# An antibody Fv against an MmpS family membrane protein

A phenylalanine side chain projects from one strand of the target, an MmpS family membrane protein from Nocardioidaceae, and meets both antibody chains. Two arginines lie to one side of it, and a tryptophan and two isoleucines form a nonpolar patch nearby. All structures and binding effects described here come from computational prediction, not laboratory measurement.

Target sequence, possibly a single domain: MKIIRLGAVLGSALAATSLLAASPATAASGSVDAIGGGARTWFGDADNIVIVSDRLGDYHGAVGWIEIKQADGSWNQRPATRIYVGAGEGSFQSIPVTVNREAADVRLVSCLQDGASGSPWNCNRKIISGS

Starting Fv: VH: EVQLQQSGPELVKPGASVKMSCKASGYTFTDYDMHWVKQKPGQGLEWIGYIDPEDGFTKYNEKFKGKATLTSDKSSSTAYMELSSLTSEDSAVYYCARFAVFKYWGQGTLVTVSA VL: DIVMTQSPATLSVTPGDRVSLSCRASQSIETHLHWYRQKSHESPRLLIKYATQLASGIPSRFSGSGSGSDFTLSINSVEPEDVGVYYCQNTYESNITFGSGTKLEIK

Predicted structure:
Amino acid sequence: MKIIRLGAVLGSALAATSLLAASPATAASGSVDAIGGGARTWFGDADNIVIVSDRLGDYHGAVGWIEIKQADGSWNQRPATRIYVGAGEGSFQSIPVTVNREAADVRLVSCLQDGASGSPWNCNRKIISGS
Amino acid sequence: EVQLQQSGPELVKPGASVKMSCKASGYTFTDYDMHWVKQKPGQGLEWIGYIDPEDGFTKYNEKFKGKATLTSDKSSSTAYMELSSLTSEDSAVYYCARFAVFKYWGQGTLVTVSA
Amino acid sequence: DIVMTQSPATLSVTPGDRVSLSCRASQSIETHLHWYRQKSHESPRLLIKYATQLASGIPSRFSGSGSGSDFTLSINSVEPEDVGVYYCQNTYESNITFGSGTKLEIK
């Protein structure tokens, strides 16, 4: 669902608390819903799993994926085939993914789609930091 | 460390209701769906349904619609399941388990329905 | 519902044996198949996720194979602590179903 980076880093003191350890850079996890609702994409960095859910019984399916920011600034889609769920309200599909850059930003994408071969619409995106 | 601590055993009469709890710790409760699983004594596992603690969305196995009701409380990081109109067929251990993939399970709540 | 059929129902073995447990789905579930071991009076423990991926903390003597509708859990060299009931689980498109289990016991 939502990514909350509790981190805190605080500058100079960074000082002082060093850190806070925030360290734990809490493993990033979060979700995004398609505009208007009805589809959700979730990713957990600690899990290396993407889950796409269909959240409305309105005869539209859900499609989702993640994108991993590369060193050159481009975004790389995972999984290679987008995840489509059309089996009714509350159905979901989970797919393991490989994230080659542990601290890379991940962008979650959630859209509505009619049929596995359809075109996505009402897409929404959300970036979660990999740190 | 992730832990799911379930409420203690229940001995109840037919026709009554029971509500059990699953308290989560060691992770952000609202980030993960909570699933529930039934296991009758000496038998296999049967999926009941899930709740998304972020917004309360639920989905049930059709077999358990009308029997089980899933709720949660964000402020206490606790998921709940209520079973209604109990019969001897409801005597079982009930587990909560966190999804993505059921790596983390509660220890189970034994419900015994006895006249 | 997708029916998961496990065989054999009971398997009696000697420590050190290599064993294989079978799980078949009534339709293709791709690789959405997970394996658990449940020891007496304990919660299930995840062993293998997505048909072939060893879960963290699980000994390497466990492995999984298969895709589609036929899956196998293998234990390279059984140890006494492996006694328990093994369940396969389907999660394909939220049709979550479990097999009936294979009980592993030591002769």
């Amino acid at each position: 669902m939502k990514i909350i980076r509790l981190g805190a880093v605080l500058g100079s003191a960074l000082a002082a608390t060093s850190l806070l350890a925030a360290s734990p850079a809490t493993a990033a996890s979060g979700s995004v819903d398609a505009i208007g609702g009805g589809a959700r994409t979730w990713f957990g960095d600690a899990d290396n799993i993407v889950i796409v859910s269909d959240r409305l019984g309105d005869y539209h399916g859900a499609v989702g994926w993640i994108e991993i920011k590369q060193a050159d600034g481009s975004w790389n889609q995972r999984p290679a085939t987008r995840i489509y769920v059309g089996a009714g309200e509350g159905s979901f599909q989970s797919i393991p993914v490989t994230v080659n850059r542990e601290a890379a930003d991940v962008r979650l994408v959630s859209c509505l789609q009619d049929g596995a071969s359809g075109s996505p619409w009402n897409c929404n995106r959300k970036i979660i930091s990999g740190s | 460390e992730v832990q799911l601590q379930q409420s203690g055993p229940e001995l109840v009469k037919p026709g009554a209701s029971v509500k059990m709890s699953c308290k989560a710790s060691g992770y952000t409760f609202t980030d993960y769906d909570m699933h529930w699983v039934k296991q009758k004594p000496g038998q296999g596992l049967e999926w009941i349904g899930y709740i998304d603690p972020e917004d309360g969305f639920t989905k049930y196995n059709e077999k358990f619609k009308g029997k089980a009701t899933l709720t949660s409380d964000k402020s206490s990081s606790t998921a709940y399941m209520e079973l209604s109109s109990l019969t001897s067929e409801d005597s079982a251990v009930y587990y909560c388990a966190r999804f993505a993939v059921f790596k983390y399970w509660g220890q189970g709540t034994l419900v015994t329905v006895s006249a | 519902d997708i029916v998961m059929t496990q065989s054999p129902a009971t398997l009696s073995v000697t420590p050190g044996d290599r064993v294989s447990l079978s799980c078949r789905a009534s339709q293709s579930i791709e690789t959405h198949l997970h394996w658990y071991r449940q020891k007496s009076h304990e919660s299930p423990r995840l062993l293998i996720k997505y048909a072939t991926q060893l879960a963290s903390g699980i000994p390497s003597r466990f492995s999984g194979s298969g895709s589609g509708s036929d899956f196998t859990l293998s234990i390279n060299s059984v140890e006494p602590e492996d006694v328990g009931v093994y369940y396969c689980q389907n999660t394909y498109e939220s049709n979550i179903t479990f097999g009936s289990g294979t009980k592993l016991e030591i002769k």

Numbering is sequential along each chain. Each step mutates the incumbent, the best design so far, and is compared with it.

## Contacts of CDR-H2, CDR-L3 and CDR-H3

Heavy F57D replaces a CDR-H2 ring that lies against target R55, E89 and G90. Predicted affinity falls sharply relative to the incumbent. The aspartate finds no well-defined position. Although it could in principle pair with R55, it probably covers too little surface and may be repelled by E89.

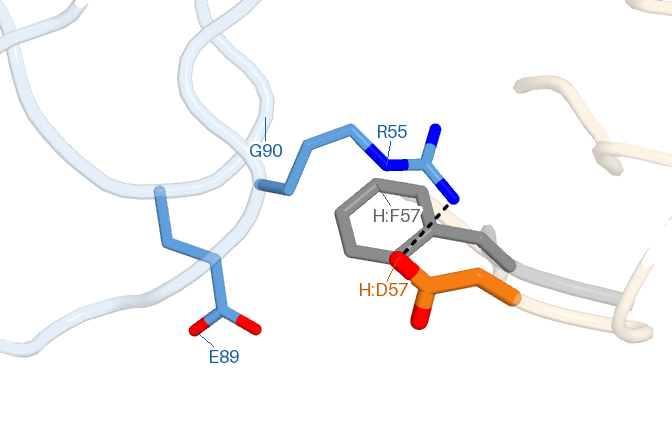
Heavy F57D beside target R55, E89 and G90, with the old side chain gray, the new one orange and target residues blue. Each close-up shows one of several predicted models, with close polar atoms joined by dashes; the text goes by what most predictions agree on, which may be fewer bonds.

Light S94L alters a CDR-L3 serine that contacts target S91 and F92 and forms two hydrogen bonds with the F92 backbone. Introducing it greatly lowers predicted affinity. Leucine retains only the S91 contact. Even the backbone-to-backbone bond disappears, suggesting that the bulkier residue pushes the loop off the strand.

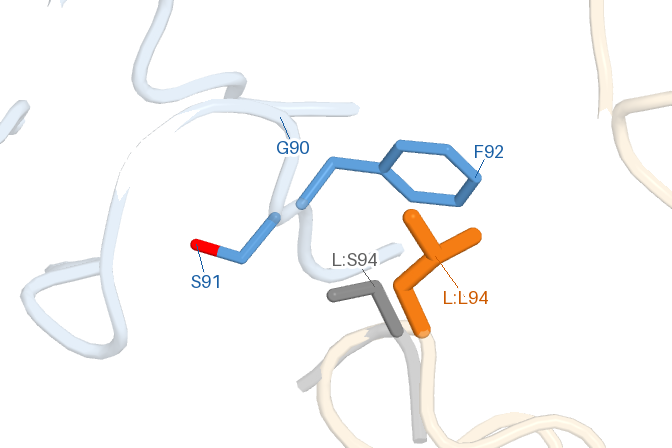
Light S94L with target G90, S91 and F92.

Heavy A100G removes a CDR-H3 methyl group that rests on target W42 and I49. Carrying it, the binder is predicted to bind worse than the incumbent. Glycine only grazes I49, so lost nonpolar contact and a more flexible loop are both plausible causes.

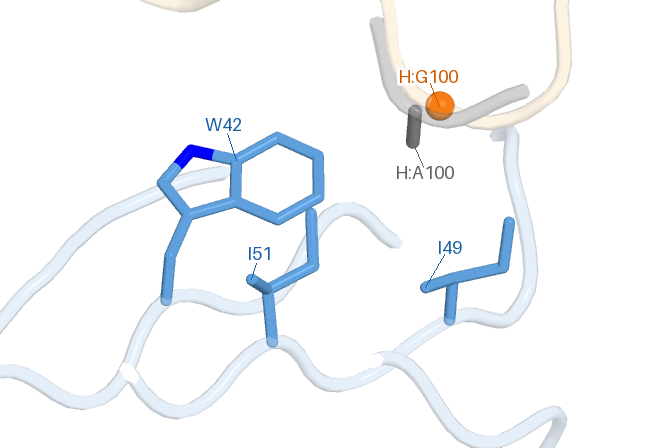
Heavy A100G with target W42, I49 and I51.

## The light chain around target Q93

Light E93I changes a CDR-L3 residue whose backbone hydrogen-bonds to target Q93. Computed affinity is essentially maintained, and the incumbent stays. Isoleucine makes the same bond, as expected of a contact that does not involve the side chain.

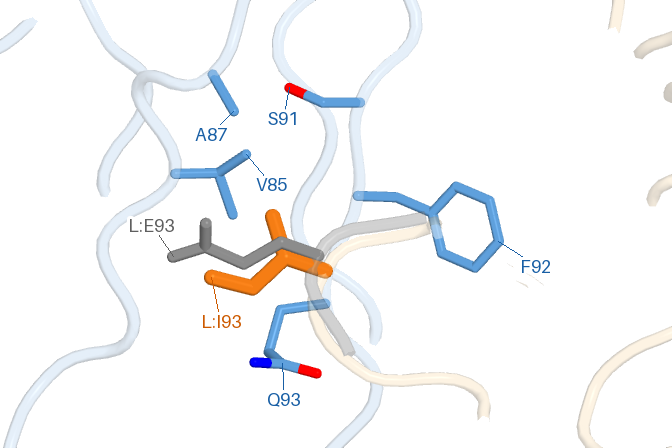
Light E93I with target S91, F92 and Q93.

Light H32N and light Y92W are introduced together. Both original residues lie against target Q93, and the CDR-L1 histidine also hydrogen-bonds to Q93 and the target S94 backbone. The pair lowers predicted affinity. Tryptophan keeps the Q93 contact, but asparagine barely reaches either partner, and light S94 loses one bond to target F92 while light E93 gains one. The missing histidine bonds may explain the decline, though neither mutation is tested alone.

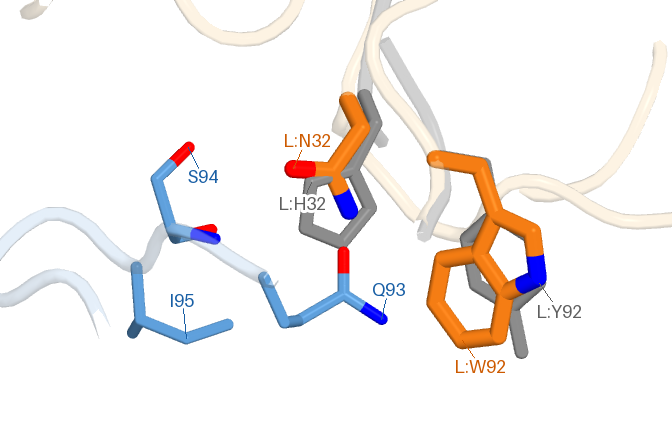
Light H32N and Y92W with target Q93, S94 and I95.

## The arginine pair and the Q93–P96 strand

Heavy D55I replaces a CDR-H2 aspartate that forms salt bridges with target R40 and R55. With it, the binder is predicted to bind far worse than the incumbent. Isoleucine makes no stable contact. Heavy D33 picks up a bridge to R55, but this apparently cannot replace a carboxylate serving both arginines.

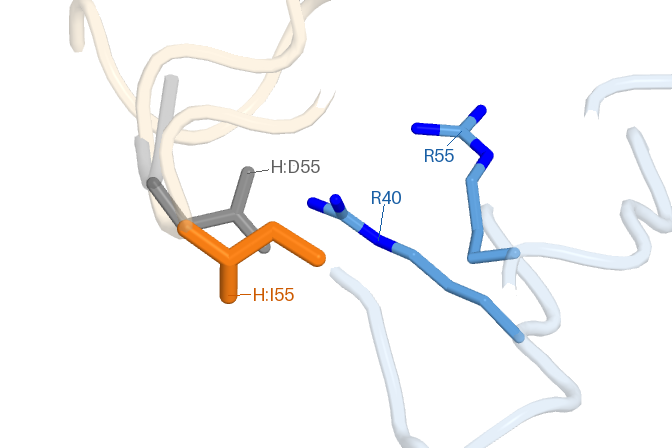
Heavy D55I with target R40 and R55.

Light H32F exchanges the histidine bonded to target Q93 and S94 for a nonpolar ring. Modelled affinity decreases steeply. Phenylalanine lies against target Q93 and I95 but forms neither hydrogen bond, and light E93 also loses its bond to Q93. The position appears to need polar atoms as well as bulk.

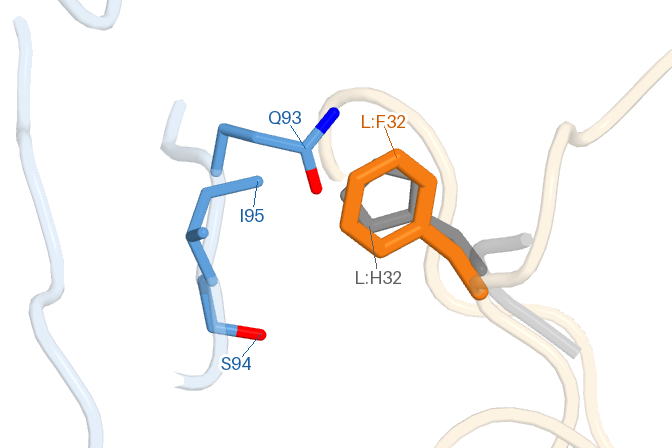
Light H32F with target Q93, S94 and I95.

Light Y50F and light Y92F each remove a hydroxyl. The first tyrosine, in CDR-L2, covers target I49, S94 and P96 and hydrogen-bonds to S94, while the second rests on target Q93. Together the mutations reduce predicted affinity. Light F50 keeps its packing and adds target I95 but lacks the bond, light F92 hardly meets Q93, and several heavy-chain contacts lapse. Either hydroxyl could account for the difference.

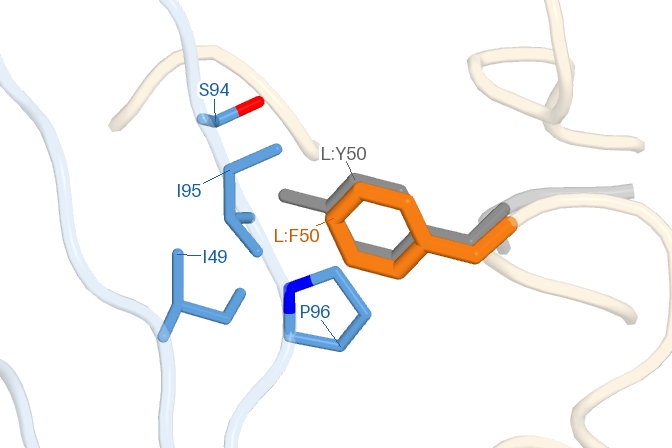
Light Y50F with target I49, S94, I95 and P96.

Heavy D52E lengthens an aspartate bridging target R40 and R55, and light H32K replaces the histidine at target Q93 and S94. Carrying both, the binder is expected to bind much worse than the incumbent. Glutamate keeps both salt bridges, and lysine bonds to Q93 and touches I95 but misses the S94 backbone. All three histidine replacements lose that bond, which suggests it matters, although the longer acid may also contribute here.

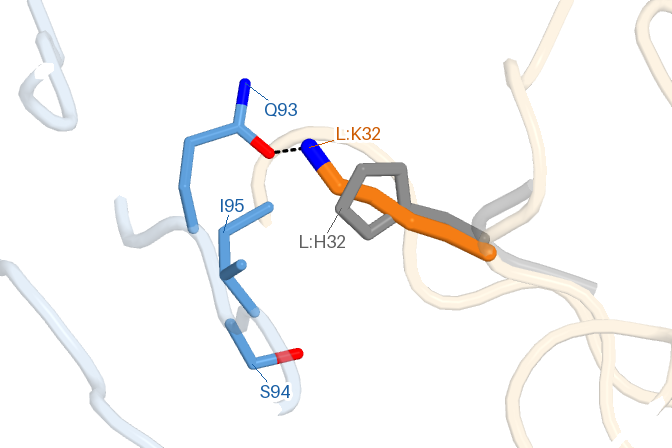
Light H32K with target Q93, S94 and I95.

## CDR-H1 and its neighbors

Heavy D33W places a large aromatic group at a CDR-H1 position with no stable target contact. Predicted affinity increases, and this design becomes the incumbent. The indole packs against target W42, I51 and F92. Heavy D31 and Y32 shift toward target S29, giving up hydrogen bonds to W42 and D47, respectively. Replacing an unpaired charge with a ring that covers nonpolar surface probably outweighs those losses.

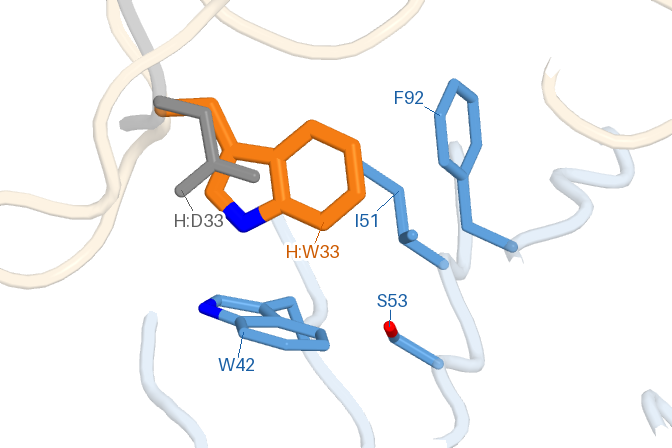
Heavy D33W with target W42, I51, S53 and F92.

Heavy E54R reverses the charge of a CDR-H2 residue that only brushes target R40. Introducing it leaves computed affinity about level, so it is not retained. Arginine gains a hydrogen bond to target S31 and a salt bridge with target D33, but repulsion from the adjacent R40 may cancel the benefit.

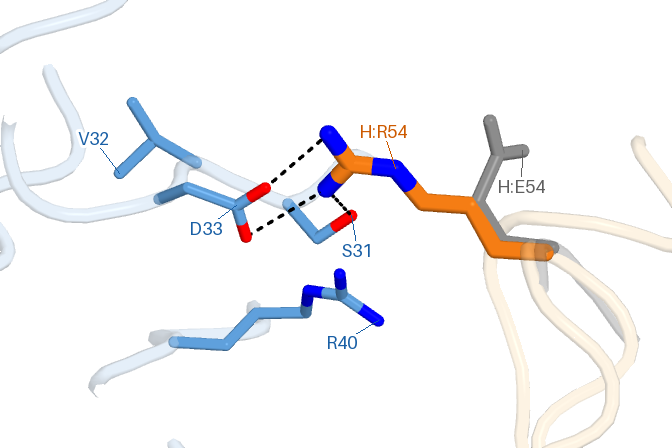
Heavy E54R with target S31, D33 and R40.

Heavy Y32F changes a ring now lying on target S29 and G44, while heavy R98G removes a salt bridge to target D47. With both, the binder is predicted to bind less well than the incumbent. Phenylalanine preserves the ring's contacts, whereas glycine makes no stable ones, and heavy F99 loses contact with target W42 and I49. Loss of the arginine, perhaps loosening CDR-H3, is the likelier cause, but it is not isolated.

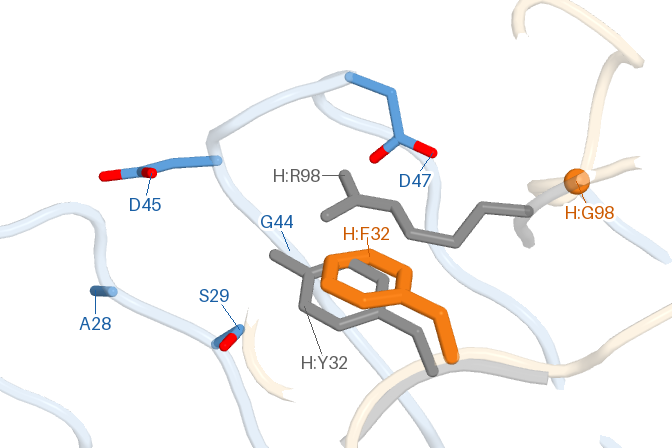
Heavy Y32F and R98G with target S29, G44 and D47.

## The rim and the nonpolar patch

Light Q53M substitutes a CDR-L2 glutamine resting on target P96. Predicted affinity holds roughly steady, and the incumbent is unchanged. Methionine makes the same contact, so polarity seems to matter little here.

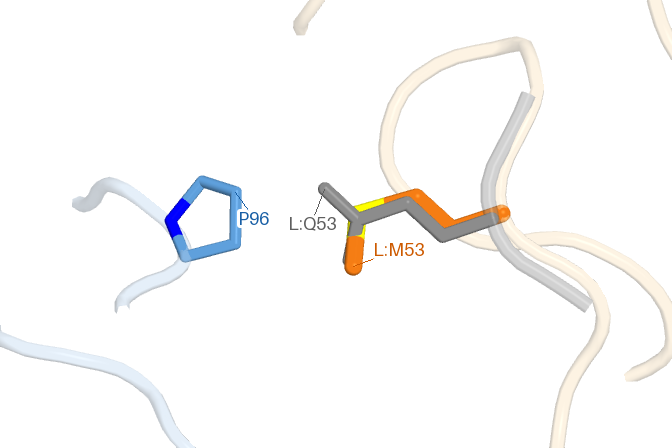
Light Q53M with target P96.

Heavy K59L replaces a CDR-H2 lysine that lies against target G90 and F92 in the incumbent. The mutation keeps modelled affinity about the same and is not adopted. Leucine touches both residues, suggesting that the lysine serves mainly through its hydrocarbon stem.

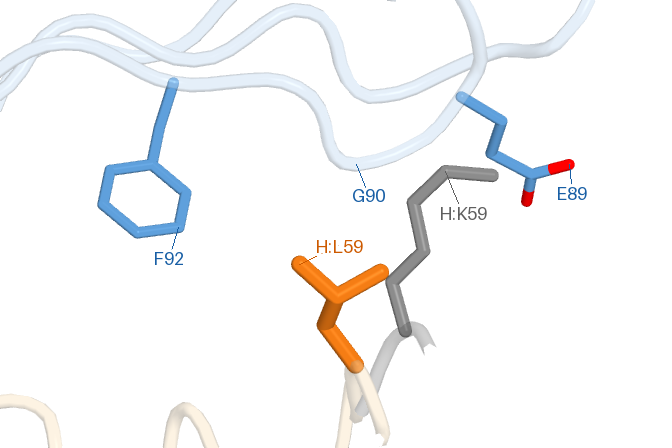
Heavy K59L with target E89, G90 and F92.

Heavy A100P and heavy V101P alter adjacent CDR-H3 residues. Both touch target I49 in the incumbent, and the alanine also touches I51. Carrying the pair, the binder is predicted to bind better, and it becomes the incumbent. Heavy P100 extends the packing to target W42, and heavy P101 adds target D47. Heavy D31 and Y32 regain contact with W42, and heavy H35 with target F92. The prolines probably add nonpolar surface and stiffen the loop, consistent with the earlier glycine result, but their separate contributions are unknown.

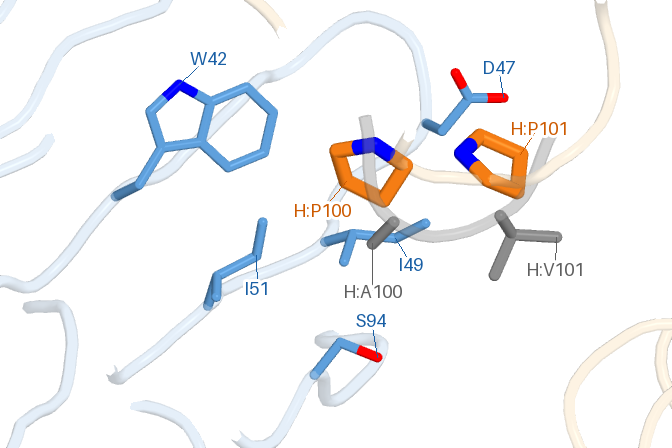
Heavy A100P and V101P with target W42, D47, I49 and I51.

## What the target wants from a binder

The best design carries heavy D33W, A100P and V101P. It is predicted to bind far better than the starting Fv, with a confidently modelled interface.

Final Fv: VH: EVQLQQSGPELVKPGASVKMSCKASGYTFTDYWMHWVKQKPGQGLEWIGYIDPEDGFTKYNEKFKGKATLTSDKSSSTAYMELSSLTSEDSAVYYCARFPPFKYWGQGTLVTVSA VL: DIVMTQSPATLSVTPGDRVSLSCRASQSIETHLHWYRQKSHESPRLLIKYATQLASGIPSRFSGSGSGSDFTLSINSVEPEDVGVYYCQNTYESNITFGSGTKLEIK

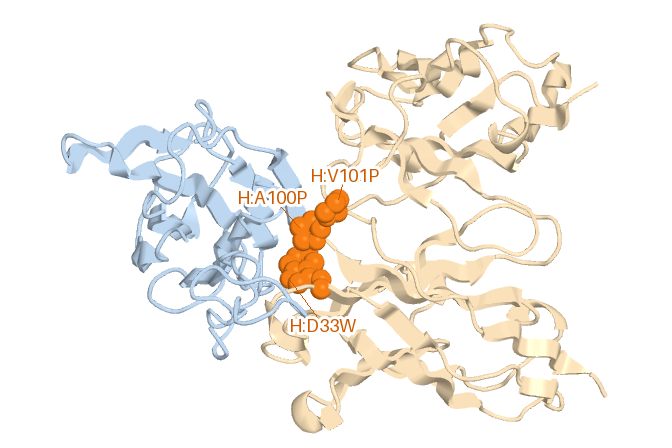
The final complex, with the target pale blue, the binder pale orange and side chains that differ from the start as orange spheres.

The predictions favor nonpolar cover over target W42, I49, I51 and F92, supplied by tryptophan at heavy 33 and the proline pair at heavy 100 and 101, alongside the untested heavy H35, Y50 and F99. At target R40 and R55, they favor keeping the aspartates at heavy 52 and 55, with an aromatic ring at heavy 57.

Along target F92 to P96, they favor precisely placed polar groups: a small serine at light 94, histidine at light 32 and, less certainly, tyrosine at light 50. Light 53 and 93 and heavy 54 and 59 each tolerate the one substitution tried, without clear gain.

The predictions argue against bulk at light 94, nonpolar replacements at light 32 or heavy 55, an acid at heavy 57, and glycine at heavy 100 and probably heavy 98.